# Nanobody edits against an HPt domain-containing protein

The target was an HPt domain-containing protein from the Bacteroidota/Chlorobiota group.

Target sequence: MKTPYNYKFINTEYLYGVSENNDFLKKIFSLFKEQVQTLKKELPEFLNTKNYEDLAELIHKAKSSISIFGMTEQAESLKLLEKDIRNSLNPETYKDRIFDFISDCENAVSEIKILENTLS

Starting nanobody (VHH), numbered sequentially along the chain: EVQLQASGGGLVQAGGSLRLSCAASGSSILVFSMAWYRQSPGKERELVAKSSGGSTEYADSVKGRFTISNDAAKNTVDLQMNSLKPEDTAVYYCNAEVAIIIGGWLTMEDVWGQGTQVTVSS

Co-folded model of the target and the binder:
Amino acid sequence: MKTPYNYKFINTEYLYGVSENNDFLKKIFSLFKEQVQTLKKELPEFLNTKNYEDLAELIHKAKSSISIFGMTEQAESLKLLEKDIRNSLNPETYKDRIFDFISDCENAVSEIKILENTLS
Amino acid sequence: EVQLQASGGGLVQAGGSLRLSCAASGSSILVFSMAWYRQSPGKERELVAKSSGGSTEYADSVKGRFTISNDAAKNTVDLQMNSLKPEDTAVYYCNAEVAIIIGGWLTMEDVWGQGTQVTVSS
């Protein structure tokens, strides 16, 4: 097998190991791209309005979604962030952690577009 | 909704063999892993064997005696149990990790089958 493109954000070994259905893969890729647009809009909005309950809930959902793509470092970061938010800890750190996560999601979308080009 | 259907348990003499089978069914599912767990009375449920991403994992107590195999096209997993011992007596549970869409969100879920009794007599 030839050396694959060096994916830094998504785990293609994880995805290839479970997927024989390219049509379903394309569907979940499209859904994830839409979810990232929602995250980019709503995470900053909930943070800026100090709506911490909705912020924690959205982070919880995002954690589950990115796990599908094997984004384990980002999932661990969201787990810790969710815990801090629900316990009212370290609020001065939330902005950078959220925007770092959004940046990682944008990079993951770019890698998904590369992976899509390898599918029939 | 995802459902797991397990079969193949029963009573067997020590040294004998059994084969367990489990099938995952549901519309528009992506199965990430399938596994067998077991639980003896008064003990916690423990992993026996797991198949995910082309790799397999076994509990130390069953290595060399049990073999997990999967058919991704059918979303099935089998557990071949050879050289059975009385200590293998337990209820065996099938488990799958699946990706589903809940409320517009892509979510990983654990799904469990009903247990099947395996009894190994001496």

All structures and effects reported here were computed, with each outcome resting on a model's assessment of the predicted interface and none on measurement.

## 1. T107W + M108R

The first mutant changed Thr107 and Met108 in the binder's CDR3. Neither had assignable contacts, because the starting design could not be placed reliably on the target. Predicted binding was stronger with the edits, and this mutant became the parent sequence.

Trp107 lay against target His60 and Ser64, and Arg108 against target Tyr14. The broad indole and the long arginine side chain may have helped anchor the loop, although this comparison could not separate their contributions.

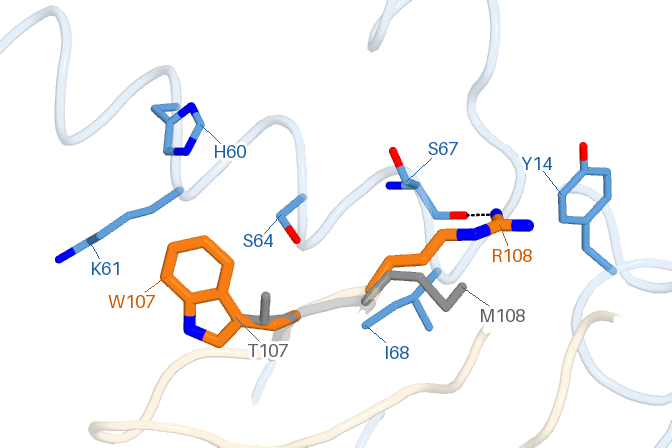
T107W + M108R near target Tyr14, His60, Lys61 and Ser64, with old side chains in gray, new ones in orange and target residues in blue. Here and below, any dashes link polar atoms that lie close in one sampled model; the text follows the consensus of the predictions, so the two can differ.

## 2. G53Y

Gly53, in CDR2, had made no consistent contact with the target. The tyrosine mutant scored above the parent sequence and replaced it.

Tyr53 rested on target Gly17, whose lack of a side chain probably left room for a ring to lie against the helix. Other contacts shifted too. Binder Leu30 exchanged target Leu25 for Ile28, binder Leu106 exchanged target Phe69 for Gln35, and binder Val31 left target Val18.

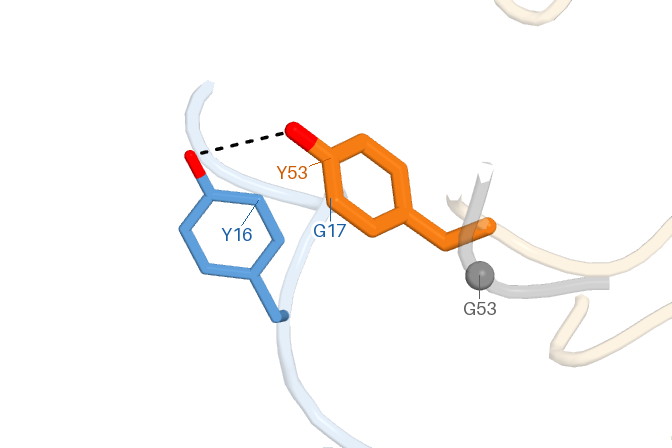
G53Y beside target Tyr16 and Gly17, with the old binder laid onto the new pose.

## 3. W107T

This edit restored threonine at CDR3 position 107, where tryptophan had covered target His60, Lys61 and Ser64. The mutant ranked worse and was dropped.

Thr107 only grazed target Ser64 and Ile68. The neighboring binder Leu106 lost its packing on target Phe32, Gln35 and Ser65 while gaining Phe69. This single edit isolated a benefit of Trp107, which appeared both to cover its own patch and to help seat Leu106.

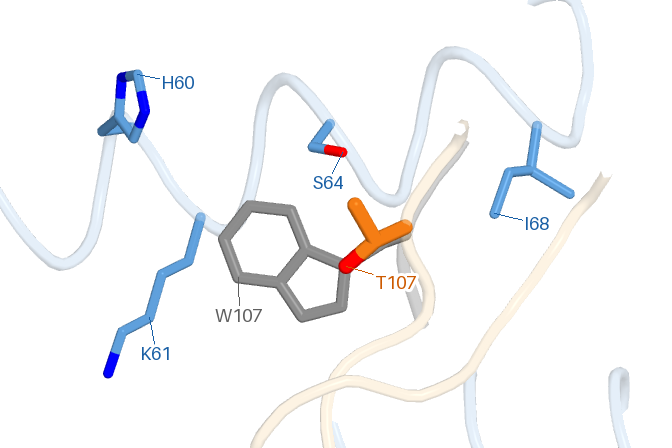
W107T with target His60, Lys61, Ser64 and Ile68.

## 4. S28P + I29F + V98I

In CDR1, Ser28 had packed against target Phe24 and Ile29 had brushed it, while Val98 in CDR3 had no persistent target contact. The triple mutant ranked better, and all three edits were carried forward.

Pro28 and Phe29 reproduced the earlier contacts, Ile98 made none, and binder Trp107 lost target His60. The contacts therefore did not explain the gain. Proline may have stiffened CDR1, but no edit could be credited individually.

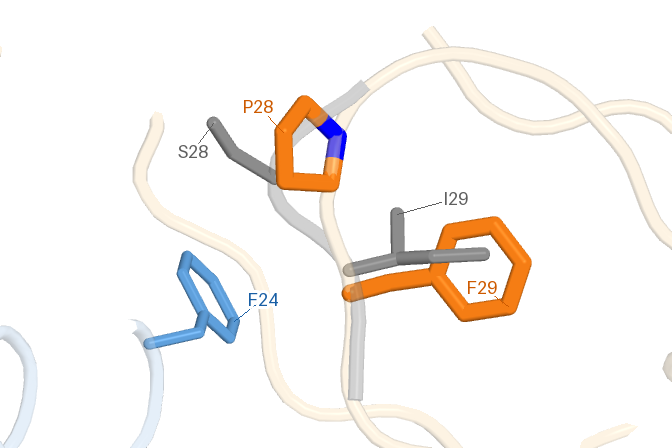
S28P and I29F beside target Phe24.

## 5. L30N + L106F

Leu30, in CDR1, had sat against target Phe24 and Ile28. Leu106, in CDR3, had nestled among target Ile28, Leu31, Phe32, Gln35, Ser65 and Ile68, with its backbone hydrogen-bonded to Gln35 and Ser65. Predicted binding was far weaker for this mutant, so the parent sequence was kept.

The model no longer found a reliable pose. Asparagine was plausibly too polar for the greasy patch at position 30, and phenylalanine may have been the wrong shape at 106. Either could have caused the loss.

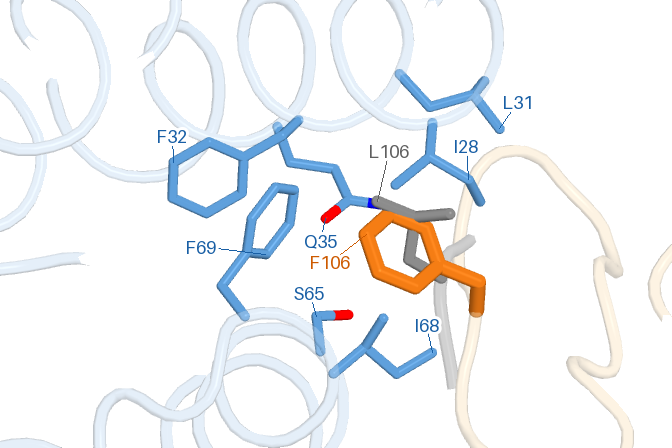
L106F with target Ile28, Leu31, Phe32, Gln35, Ser65 and Ile68.

## 6. F32W + L106N

The binder's Phe32, in CDR1, had contacted target Tyr14, Val18 and Ile68, and Leu106 had occupied the largely hydrophobic pocket around target Ile28 and Leu31. The mutant scored far below the parent sequence and was discarded.

Its placement on the target was uncertain. Asparagine resembles leucine in size, but burying its amide among nonpolar groups would be costly. The larger Trp32 may also have crowded its site.

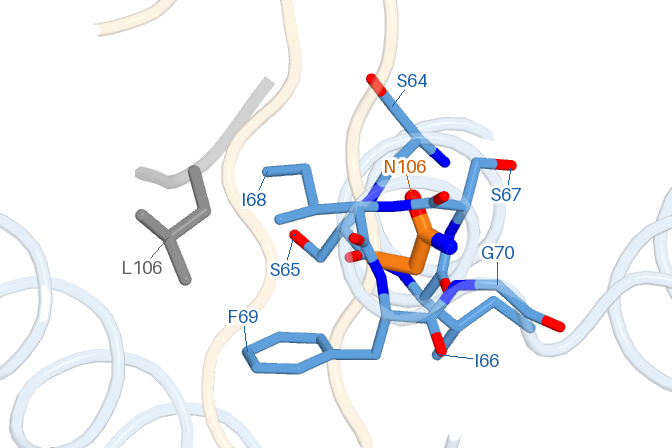
L106N near target Ser64, Ser65, Ile68 and Phe69, with the mutant laid onto the earlier design's pose.

## 7. L30H + L106N

Here the edits replaced the CDR1 leucine and the CDR3 leucine that had both touched target Ile28. This mutant ranked far worse and was not retained.

Again, no dependable pose emerged. Both edits put polar groups onto a hydrophobic surface. Asn106 was shared with the previous mutant, making it a likely contributor, though it was never tested alone.

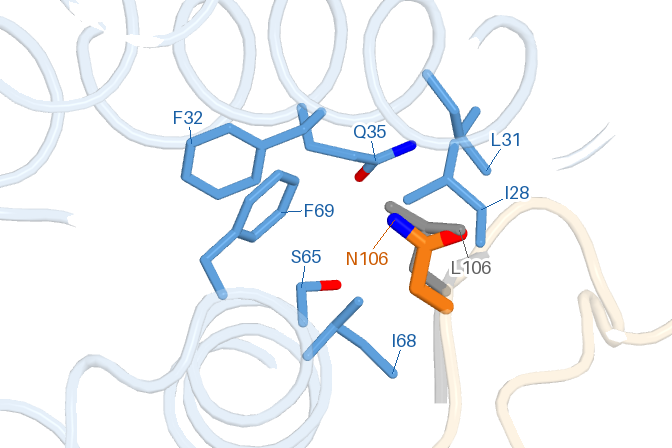
L106N with target Ile28, Leu31, Phe32, Gln35, Ser65 and Ile68.

## 8. L106F + R108W

Both edits fell in CDR3, where Leu106 had filled its pocket and Arg108 had packed along target Tyr14, Ser67 and Ile68. Arg108 had also hydrogen-bonded to Tyr14 and the Ser67 backbone, and through its own backbone to Ser64. The parent sequence stayed, as predicted binding was much weaker for the mutant.

Phe106 reached most of the same pocket but lost target Phe32 and the backbone hydrogen bonds. Trp108 merely skimmed Tyr14 and Ser64. Binder Gly104 gained a backbone hydrogen bond to target Gln35, but Ile101 left target Phe24 and Lys27, and Trp105 lost its bond to the target Lys61 backbone. The bulky rings probably unseated the loop.

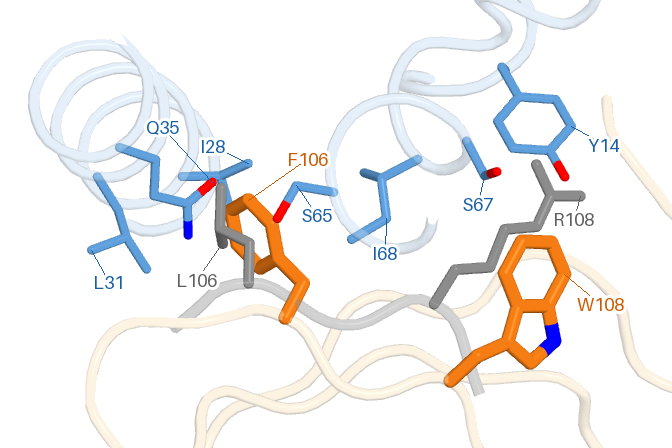
L106F + R108W among target Tyr14, Ile28, Leu31, Gln35, Ser65, Ser67 and Ile68.

## 9. G54R + I100V

Neither Gly54 in CDR2 nor Ile100 in CDR3 had touched the target consistently. The mutant scored above the parent sequence and took its place.

Arg54 formed no stable contact, and Val100 only just reached target Phe24. So small a change at the interface did not account for the improvement.

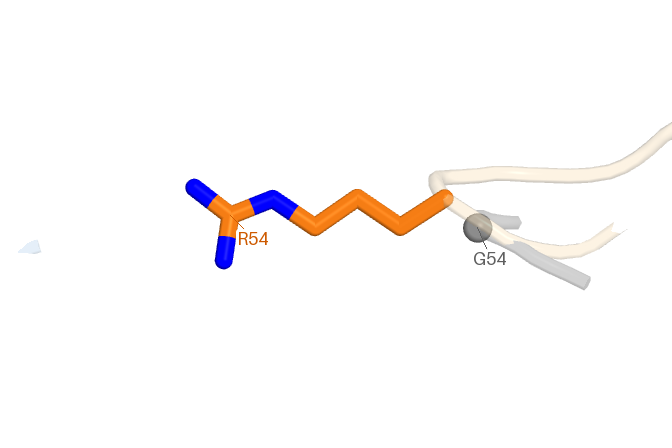
G54R, with no target residue close enough to be drawn.

## 10. S33A + Y53P

Ser33, in CDR1, had lacked a regular target contact, whereas Tyr53 in CDR2 had spread across target Glu13, Tyr16 and Gly17. Ranking far worse, the mutant was set aside.

Pro53 retained only Gly17, Ala33 made no contact, and binder Trp105 lost target Leu39. The smaller footprint and restricted backbone of proline were the likelier cause, although an indirect effect of Ala33 remained possible.

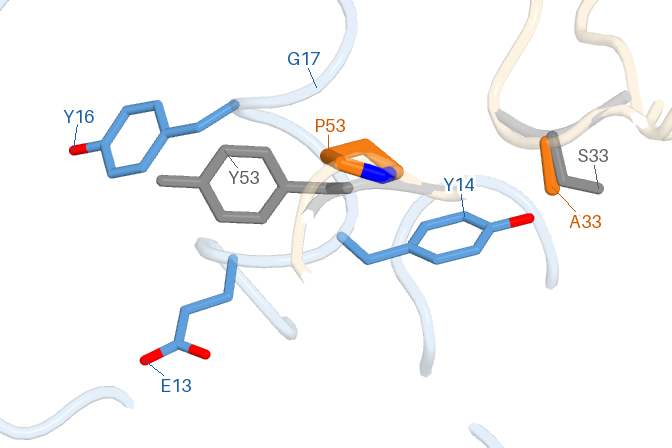
S33A + Y53P with target Glu13, Tyr14, Tyr16 and Gly17.

## 11. E109I

Glu109, in CDR3, had no lasting contact with the target. Predicted binding was essentially unchanged with isoleucine, and the edit was not adopted.

Ile109 did not engage the target either, consistent with a position that tolerated both charged and nonpolar side chains.

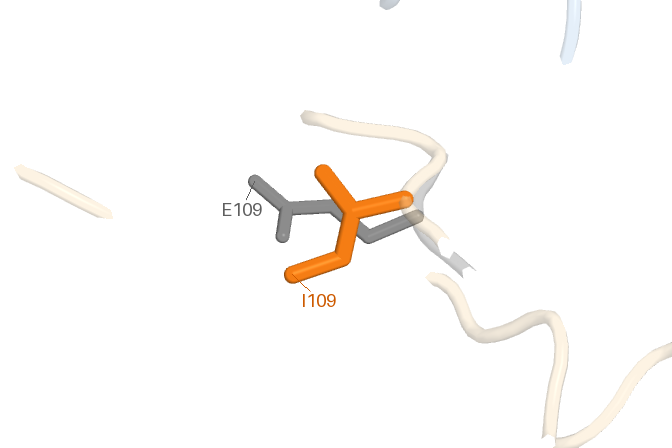
E109I, with no target residue within drawing range.

## 12. E97D + E109I

This mutant paired the same isoleucine edit with a shortening of Glu97, another CDR3 residue without steady contacts. It ranked better and became the parent sequence.

Neither new residue engaged the target, but binder Trp107 regained target His60. Since E109I alone had been neutral, the gain pointed to Asp97, possibly in concert with Ile109. An indirect adjustment of the loop was a plausible explanation.

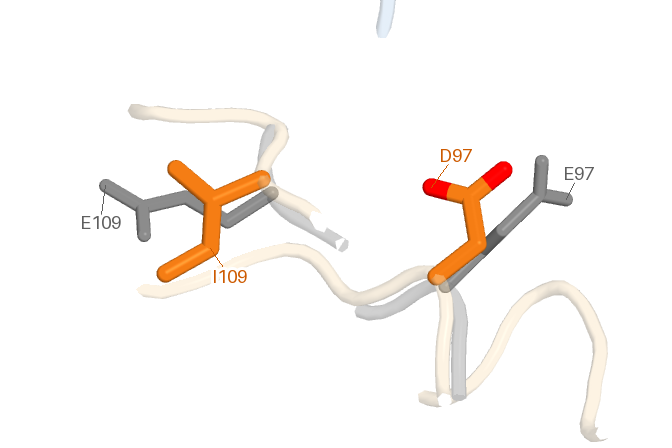
E97D + E109I, with no target residue near enough to be shown.

## 13. L30F + Y53N + R108F

The edits spanned all three CDRs. Leu30 had contacted target Phe24 and Ile28, Tyr53 had covered Glu13 and Gly17, and Arg108 had packed on Ser67 and Ile68 while hydrogen-bonding to Ser64 and the Ser67 backbone. The mutant scored well below the parent sequence, which was retained.

Phe30 left target Ile28 and lay against Gly17, Ser19, Phe24 and Leu25. Asn53 touched target Tyr16 and hydrogen-bonded to the backbones of Glu13 and Tyr16. Phe108 added packing on target Tyr14 and kept the Ser64 bond, but lost the bond to Ser67. Binder Val31 and Asn70 also picked up target Val18. These new contacts evidently did not compensate, perhaps because the binder had shifted from a better fit.

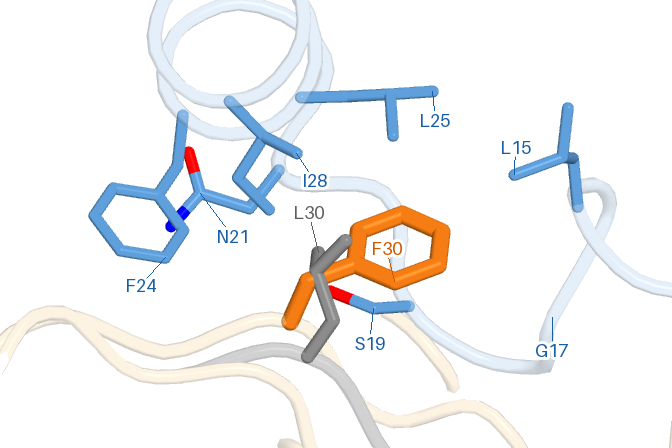
L30F with target Gly17, Ser19, Phe24, Leu25 and Ile28.

## 14. P28H + L106R

Pro28, in CDR1, had leaned on target Phe24, and Leu106 had held the CDR3 pocket contacts and their backbone hydrogen bonds. Predicted binding became far weaker, and the mutant was rejected.

No trustworthy pose remained. A long, charged arginine was probably ill suited to the nonpolar pocket, though His28 may have contributed.

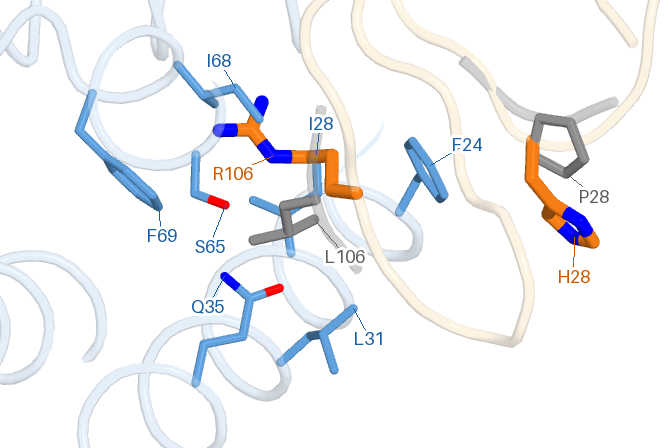
P28H + L106R near target Phe24, Ile28, Leu31 and Gln35, with the mutant laid onto the earlier design's pose.

## 15. F29I + Y53F

Phe29 in CDR1 had touched target Phe24 only lightly, and Tyr53 in CDR2 had lain on Glu13 and Gly17. The mutant scored about level with the parent sequence and did not displace it.

Ile29 made the same marginal contact, and Phe53 covered target Glu13, Tyr16 and Gly17. Unless the edits offset each other, the ring at 53 mattered more than its hydroxyl, and position 29 accepted either hydrophobic residue.

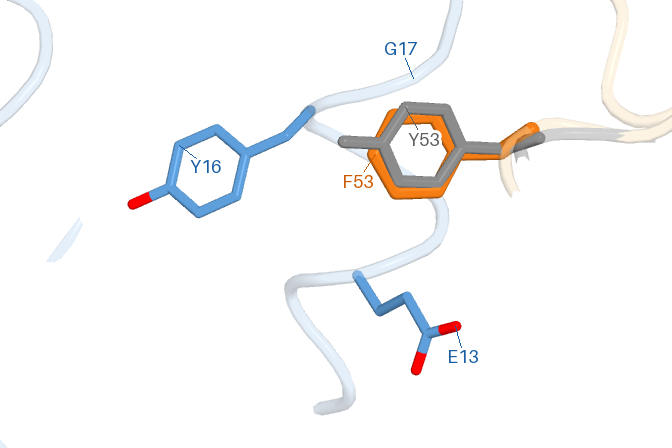
Y53F against target Glu13, Tyr16 and Gly17.

## The best design and the target's preferences

The best design was mutant 12, carrying S28P + I29F + G53Y + G54R + E97D + V98I + I100V + T107W + M108R + E109I. It ranked far better than the starting design, and its interface was predicted with confidence.

Final sequence: EVQLQASGGGLVQAGGSLRLSCAASGSPFLVFSMAWYRQSPGKERELVAKSSYRSTEYADSVKGRFTISNDAAKNTVDLQMNSLKPEDTAVYYCNADIAVIIGGWLWRIDVWGQGTQVTVSS

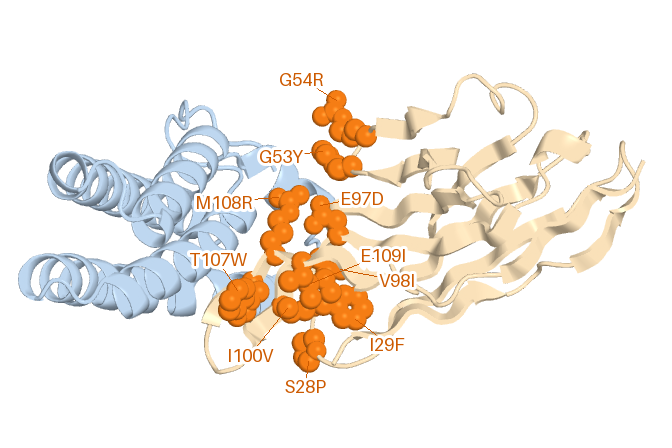
The final complex, with the target in pale blue, the binder in pale orange and side chains that differ from the start as orange spheres.

The predictions favored a binder whose CDR3 residues 105 to 108 lay closely against the target's helices. Trp105 packed on target Gln35, Leu39, Leu58 and Lys61 and hydrogen-bonded to Ser65 and the Lys61 backbone, though it was never varied. Leucine was preferred at 106, fitting the hydrophobic pocket while its backbone bonded to target Gln35 and Ser65. Position 107 favored a broad tryptophan over target His60, Lys61 and Ser64, and arginine at 108 combined packing with a hydrogen bond to the target Ser67 backbone.

Around this core, the predictions favored an aromatic ring at 53 over target Gly17. Nonpolar binder residues completed the interface: Pro28, Leu30 and Ile101 around target Phe24, and Phe32 and Ala99 on target Ile68.

The changes to avoid were threonine at 107 and, less certainly because each came with other edits, polar, charged or aromatic residues at 106, polar or bulkier residues at 30, aromatics at 108, and proline or asparagine at 53.